The starting design is an antibody Fv modelled against a mostly helical surface of its target, a tail fiber assembly protein.

Target sequence: MVDGALVDAADYSRFYIDAVGVKHIEQHDETWQEIECGYSDVLIKDGSAWRLKTEKDVYQEQYKAVDDKRQSEYTQRVRPYLEEAEIKKHMGEQSEYDRLMDLAVQEREKIQTENPWPTPPTK

Starting design: VH: EVQLVQSGAEVKKPGASVKVSCEASGYSFTEGAMNWVRQATGQGPEWMGWMHPLLDKTGYAQKFQGRVTLTGDTSISTAYMELSSLRSEDTAVYYCARLTKEDIERGGGPLDLWGRGTLVTVSS VL: DIVMTQSPSILSASVGDRVTITCRASQTFEFELAWYQQKPAEAPKLLIYKIPKLQSGVPSRFSGSGSGTEFTLTISSLQPDDFGIYYCQQSDEGPSNFGQGTKVEIK

A model of the two together, with the target as the first chain:
């Protein structure tokens, strides 16, 4: 809004970005960064400055989400088999060790299938 | 053909730097991490580090921390290993090696495709 | 860093022999383990990863087993093409260290 009048932000191609990433049509604080972008464009903070979010940024975020999910699933679903298998190996129970290790491998492969890596952007 | 093509042999003096290139072909360079491994004559392989060209992630073996820099250029599908402050004990064959797609979670891991190696000789 | 120690350092064997190579890790199992074969003047070649999984094109006479800190590579019936140096490798977020190698040579 400018001078108490409502304006359509979709008509603008340049905004001032405040400290939390909100787009403004006018610069109410001299520290706000001016960026040429559309109202609906997604911005990302890179160090102390704002910039347009790229396909690489999206890929990195998606990758991290999958990686975090896989690690959580390994801890919950795979590690118990590995720990029990180690106990069985220590006790000399080779057949039970082999069975538990096979279950661990199967569960890890299932987690990977359930949580595929994102497709990288075209270079 | 799926392959890694490395730059040619290098002869360097102590204190210099070397930059070895590794061009990926026949597969998507950005799908996985690239590892670097060296091997001196008569010795086993020695892992140096890894780099993922899109994640901006690297990991270095402690022995090489501060001397090695691993980078990539996705526009030409090429990885680089730069080793500085060279010494005679850095004389070795340097390999780039691809981490398998399924194992990119941790950086290091099974290396299913290797370059032919680049001999770097450090002598006075 | 995790230290990988192989035994024996040198193994003399004849064609047709059953050969077993051992790799010991300084820390427990959570690490993925791989086995490689290296012939003179060549890069290492991946044989086994994520024990017991064979790499594509690797003959079934190769097998891997083990857990925790002790792992083995077995060649059930040694062939002429199998002579060379074998390395184990563990993977981790940190260093991805190799064993020092086991040379398999003609008896």

Numbering runs sequentially along each chain, without an antibody scheme. In CDR-H2, heavy-chain Leu54 and Leu55 lie against the target helix carrying Tyr59, Gln60 and Tyr63, while heavy-chain Asp56 pairs with target Lys56. In CDR-H3, heavy-chain Ile104 and Glu105 meet target Trp117. Light-chain Phe29 rests on target Leu82, and light-chain Glu32 pairs with target Arg108.

All structures and outcomes here are computed, not measured. Each candidate is compared with the parent sequence, the best design up to that point.

## Candidate 1

Does heavy-chain I104R/E105P give the target a stronger partner? Yes, in the prediction, and both substitutions carry forward.

Position 104 loses its backbone hydrogen bond to target Tyr63. Heavy-chain Pro105 gives up salt bridges to target Arg70 and Arg108 and sits against target Tyr63 and Trp117. The pose shifts, and heavy-chain Arg106 engages target Tyr63 and Asp67, which may outweigh the losses.

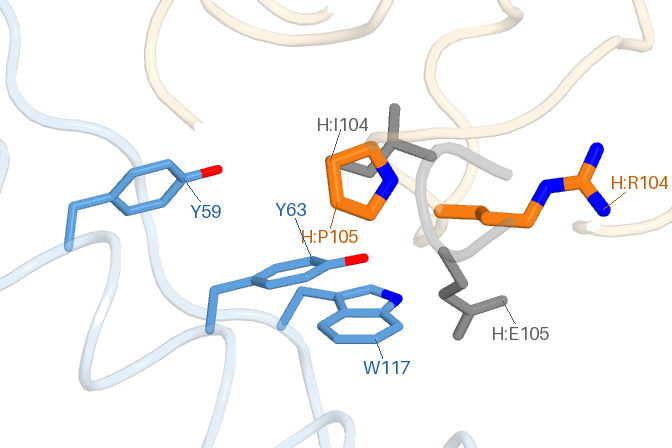
Heavy-chain I104R/E105P, with the old binder laid onto the new pose: old side chains gray, new ones orange, and target Tyr59, Tyr63 and Trp117 blue. These views use one predicted model apiece and draw its polar contacts as dashes; only those that persist from model to model count as bonds in the text.

## Candidate 2

Is predicted binding worse or better with heavy-chain P105V/R106G? Worse.

Valine keeps proline's contacts with target Tyr63 and Trp117. Glycine loses arginine's hydrogen bond to target Tyr63 and salt bridge to target Asp67, the likelier cost, although neither substitution is tested alone.

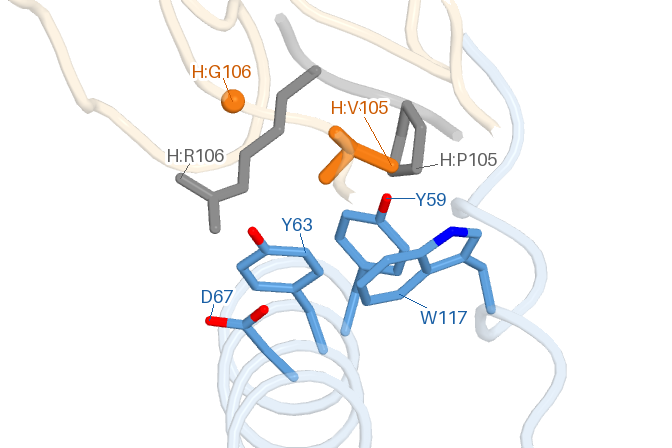
Heavy-chain P105V/R106G beside target Tyr63, Asp67 and Trp117.

## Candidate 3

Does light-chain D92E raise computed binding? No, it lowers it.

Neither side chain steadily touches the target. Despite new contacts elsewhere, heavy-chain Arg106 lets go of target Tyr63, suggesting an indirect effect.

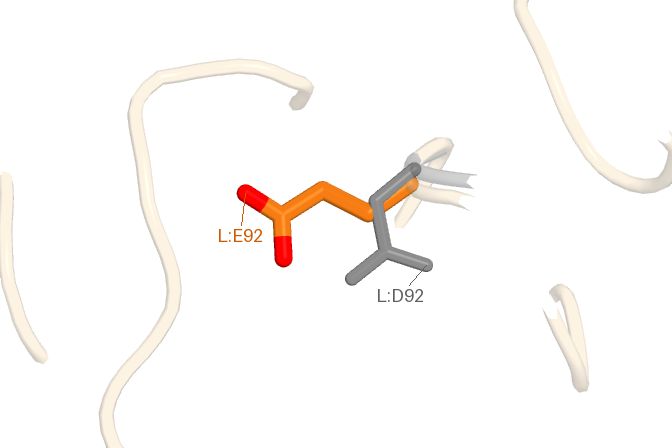
Light-chain D92E, with the old binder laid onto the new pose and no target residue near enough to draw.

## Candidate 4

Does heavy-chain R104S/R106P with light-chain E32Y favour binding or disfavour it? It favours predicted binding, and all three substitutions join the parent sequence.

Heavy-chain Ser104, like arginine, only grazes target Trp117. Heavy-chain Pro106 stays against target Tyr63 without arginine's polar bonds. Light-chain Tyr32 replaces a salt bridge to target Arg108 with packing and hydrogen-bonds to target Gln112. Rings may suit these surfaces, but the credit cannot be divided.

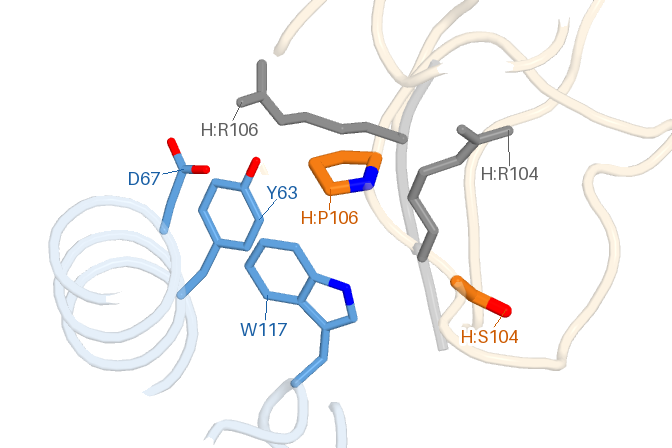
Heavy-chain R104S/R106P beside target Tyr63, Asp67 and Trp117.

## Candidate 5

Is heavy-chain P105W/P106W predicted to make a stronger partner than the parent sequence? No, a far weaker one.

The prolines lie against target Trp117 and Tyr63. Two tryptophans may be too bulky there, but no reliable pose emerges to show this.

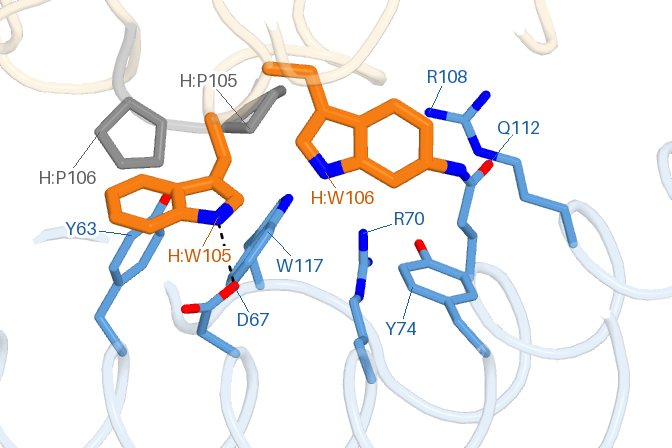
Heavy-chain P105W/P106W with target Tyr63, Arg70, Arg108 and Trp117.

## Candidate 6

Is modelled binding worse or better with heavy-chain S104E? Worse.

Both residues merely brush target Trp117, but neighbouring heavy-chain Asp103 loses its salt bridge to target Arg70. An adjacent negative charge may unsettle that pairing.

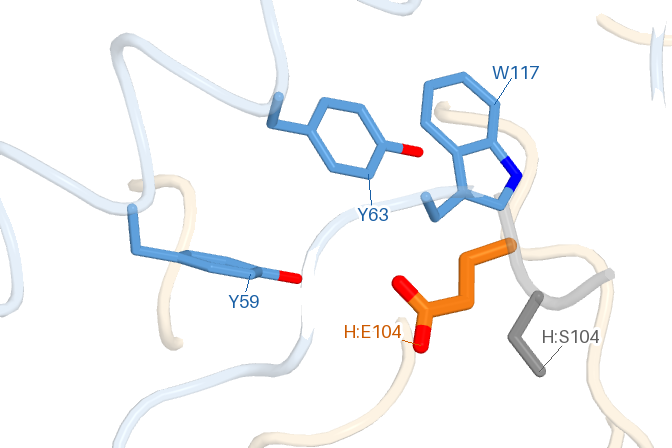
Heavy-chain S104E near target Tyr59, Tyr63 and Trp117.

## Candidate 7

Does heavy-chain L54T with light-chain F31W raise predicted binding? It doesn't; it lowers it.

Threonine keeps most of leucine's contacts but loses target Lys56. Tryptophan keeps target Arg108 but loses phenylalanine's contacts with target Ala104 and Val105. Either loss of packing could outweigh the contacts gained elsewhere.

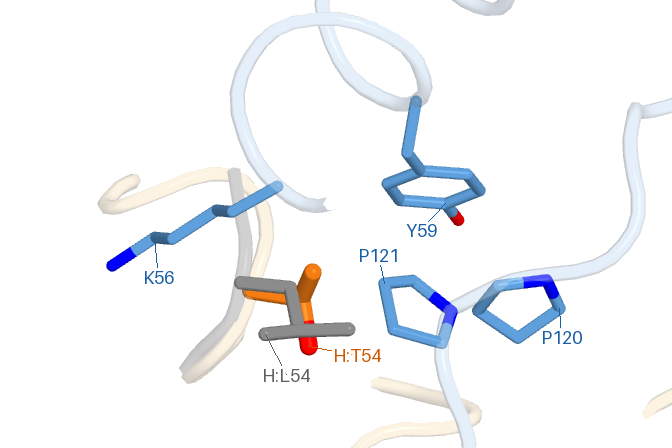
Heavy-chain L54T among target Lys56, Tyr59, Pro120 and Pro121.

## Candidate 8

Does heavy-chain S104G favour or disfavour computed binding? It disfavours it.

Glycine, like serine, hardly reaches target Trp117, so the contacts offer no explanation. A more flexible loop is one possibility.

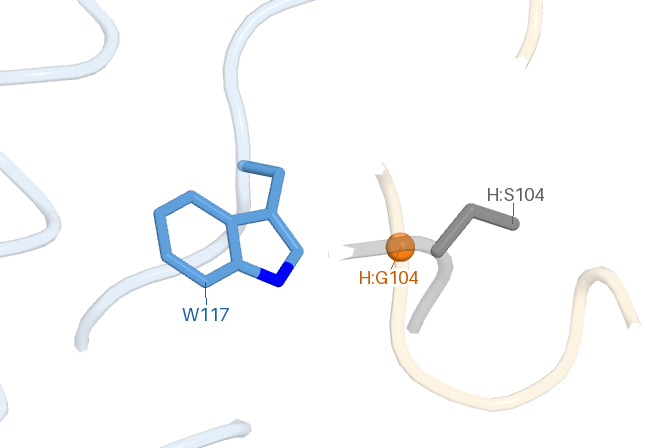
Heavy-chain S104G near target Trp117.

## Candidate 9

Does light-chain E30V give the target a stronger partner? Yes, as modelled, and the substitution is kept.

Glutamate touches target Leu82, whereas valine has no steady contact. However, light-chain Phe29 now meets target Leu82 and Met101, and light-chain Phe31 reaches target Val78. Removing a charge may let these rings settle onto the hydrophobic patch.

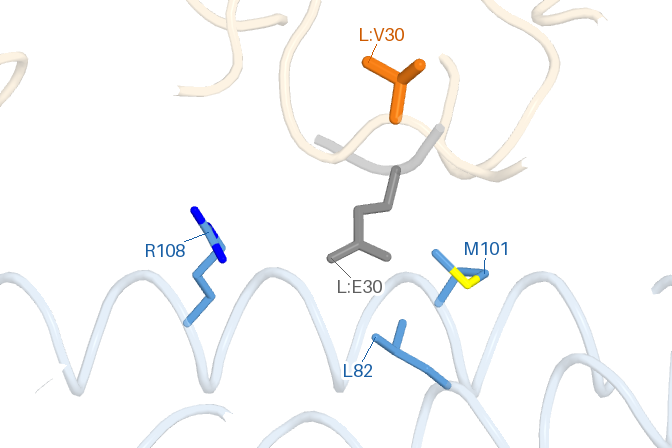
Light-chain E30V near target Leu82, Met101 and Arg108.

## Candidate 10

Is binding expected to be worse or better with heavy-chain L55I? Worse.

Isoleucine keeps target Tyr59 and Tyr63 but loses target Gln60, and light-chain Tyr32 loses its hydrogen bond to target Gln112. Branching nearer the backbone may fit this helix less well.

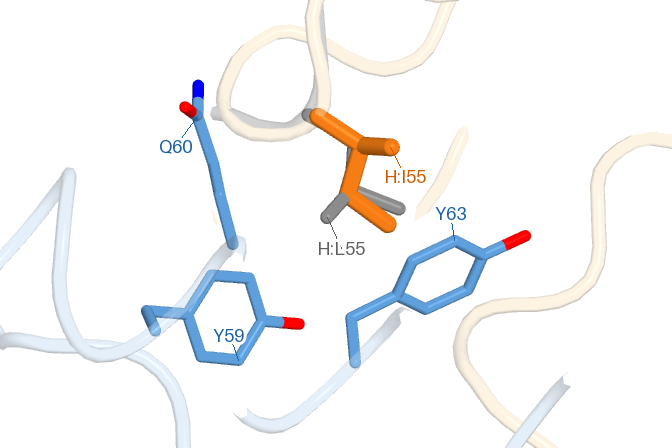
Heavy-chain L55I against target Tyr59, Gln60 and Tyr63.

## Candidate 11

Does heavy-chain L55W/P105Y raise predicted binding? No, it lowers it sharply.

In the parent sequence, leucine lies along target Tyr59, Gln60 and Tyr63, and proline meets target Trp117. The larger rings yield no dependable pose, so crowding remains a guess.

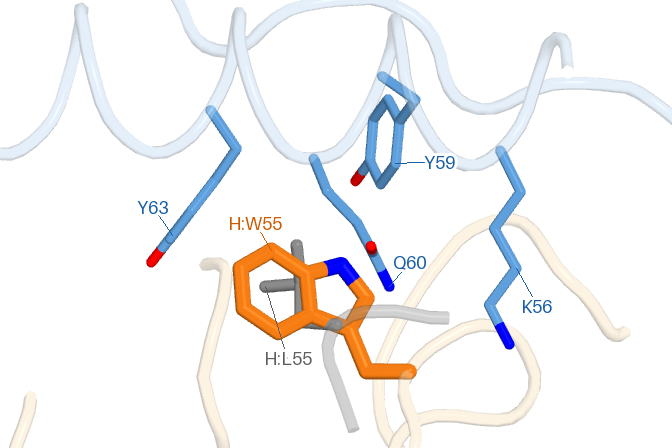
Heavy-chain L55W with target Lys56, Tyr59, Gln60 and Tyr63.

## Candidate 12

Does heavy-chain L55I with light-chain E93P favour or disfavour modelled binding? It strongly disfavours it.

Isoleucine again loses target Gln60, and proline removes glutamate's salt bridges to target Arg70 and Arg108. Heavy-chain Asp56 also releases target Lys56 and Gln60. The drop exceeds that of heavy-chain L55I alone, suggesting that the glutamate matters, though proline could also distort its loop.

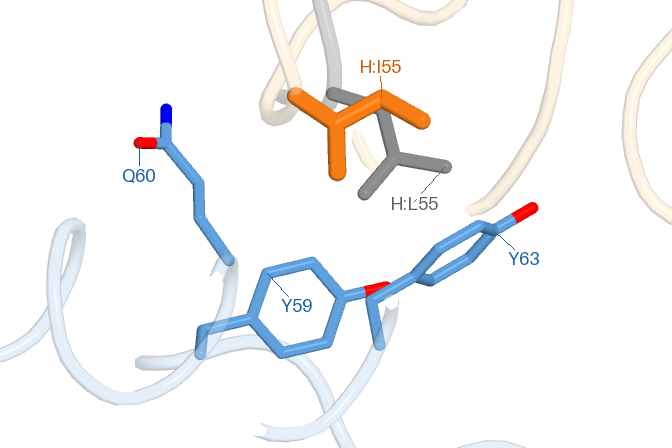
Heavy-chain L55I beside target Tyr59, Gln60 and Tyr63.

## Candidate 13

Does heavy-chain P105S with light-chain Y32H make a stronger partner? No, the prediction is a weaker one.

Serine largely loses proline's contact with target Trp117. Histidine hydrogen-bonds to target Arg108 but lacks tyrosine's bonds to target Glu109 and Gln112. Both smaller side chains may fall short.

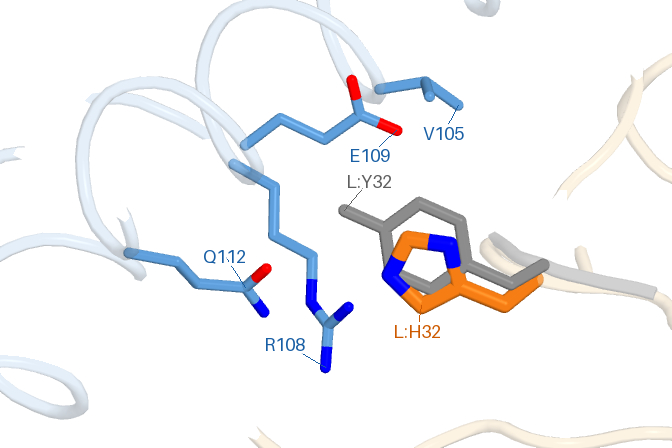
Light-chain Y32H among target Val105, Arg108, Glu109 and Gln112.

## Candidate 14

Is computed binding worse or better with light-chain F29Y? Neither; it is about the same, and the parent sequence stays.

Both rings rest on target Leu82 and Met101, so the hydroxyl seems to add little.

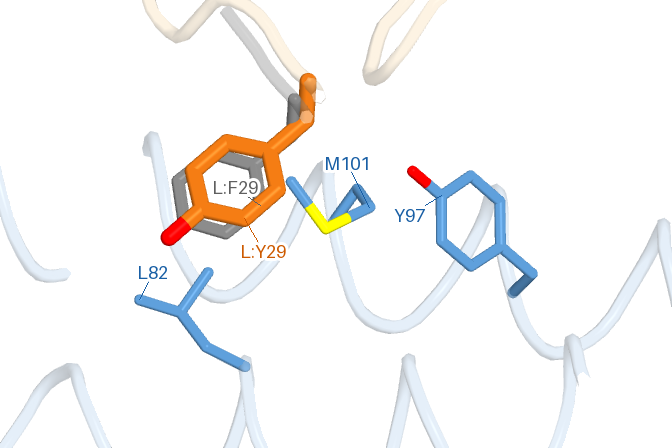
Light-chain F29Y beside target Leu82, Tyr97 and Met101.

## Candidate 15

Does heavy-chain L55Y with light-chain F29Y/Y32R raise predicted binding? No, it lowers it greatly.

Heavy-chain Tyr55 leaves target Tyr59 and Gln60 for target Lys64 and Asp67. Light-chain Tyr29 loses target Met101, and light-chain Arg32 only grazes target Gln112, perhaps repelled by target Arg108. Since light-chain F29Y alone is roughly neutral, the other two substitutions are the likelier causes.

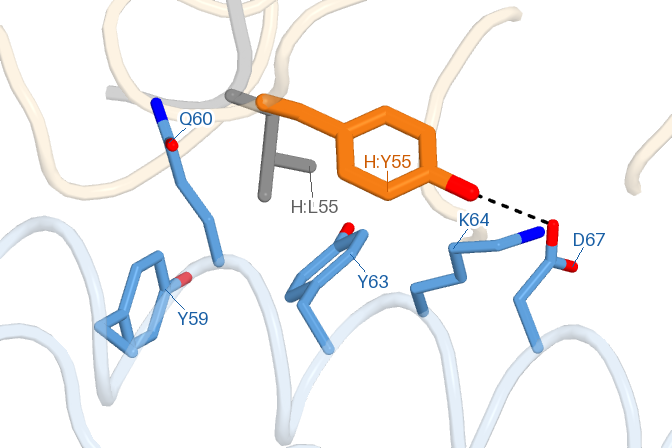
Heavy-chain L55Y along target Tyr59, Gln60, Tyr63, Lys64 and Asp67.

## Candidate 16

Does light-chain F29V favour binding or disfavour it? It disfavours it in the prediction.

Valine loses the ring's contacts with target Leu82 and Met101. Light-chain Val30 takes them over, apparently an inadequate replacement, while heavy-chain Pro105 slips off target Trp117.

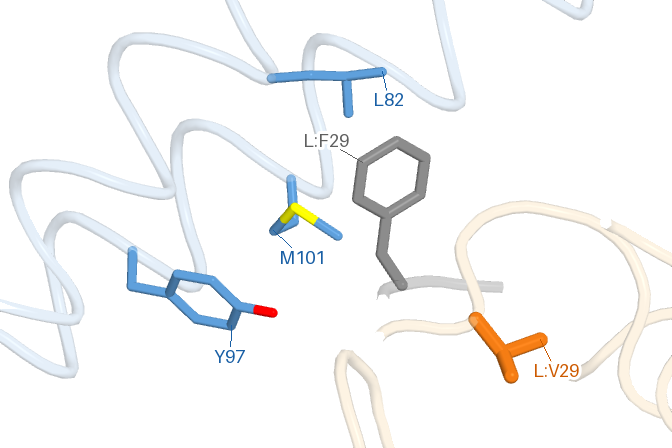
Light-chain F29V near target Leu82, Tyr97 and Met101.

## Candidate 17

Is light-chain F29M expected to give the target a stronger partner? No, a weaker one.

Methionine only skims target Met101 and leaves target Leu82 to light-chain Val30, while light-chain Phe31 loses target Val78 and Leu82. Taken with the tyrosine and valine results, this suggests the position needs an aromatic ring.

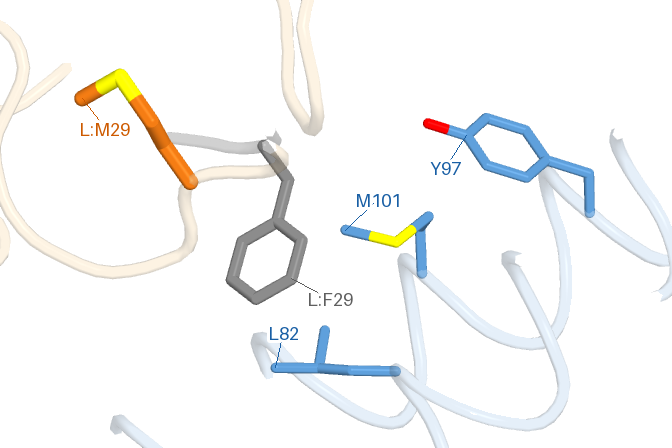
Light-chain F29M near target Leu82, Tyr97 and Met101.

## The final design

Candidate 9 is the best overall, carrying heavy-chain I104S/E105P/R106P and light-chain E30V/E32Y. It is predicted to bind far better than the starting design, with moderate confidence in the modelled interface.

Final sequence: VH: EVQLVQSGAEVKKPGASVKVSCEASGYSFTEGAMNWVRQATGQGPEWMGWMHPLLDKTGYAQKFQGRVTLTGDTSISTAYMELSSLRSEDTAVYYCARLTKEDSPPGGGPLDLWGRGTLVTVSS VL: DIVMTQSPSILSASVGDRVTITCRASQTFVFYLAWYQQKPAEAPKLLIYKIPKLQSGVPSRFSGSGSGTEFTLTISSLQPDDFGIYYCQQSDEGPSNFGQGTKVEIK

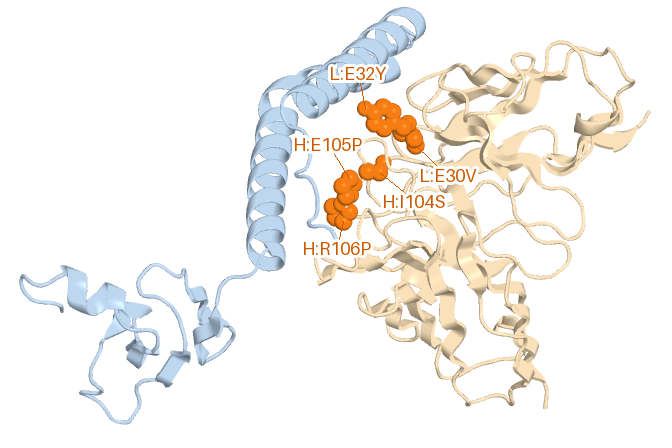
The whole final complex, with the target pale blue, the binder pale orange and side chains that differ from the start as orange spheres.

## What this target wants

Along the target helix from Lys56 to Tyr63, the predictions favour heavy-chain Leu54 and Leu55 for packing and heavy-chain Asp56 for charge pairing. In CDR-H3, they favour compact heavy-chain Pro105 and Pro106 against target Trp117 and Tyr63, with serine over glutamate or glycine at heavy-chain position 104.

The target's hydrophobic patch of Val78, Leu82 and Met101 is best served by phenylalanine or tyrosine at light-chain position 29, alongside uncharged light-chain Val30 and Phe31. Nearby, the predictions favour light-chain Tyr32 hydrogen-bonding to target Glu109 and Gln112. Acidic side chains meet the target's arginines, with heavy-chain Asp103 at target Arg70 and light-chain Glu93 at target Arg70 and Arg108.

The predictions argue against isoleucine at heavy-chain position 55 and against losing the ring at light-chain position 29. On the evidence of combined substitutions only, they also disfavour bulky aromatics at heavy-chain positions 55, 105 and 106, and replacing light-chain Tyr32 or Glu93.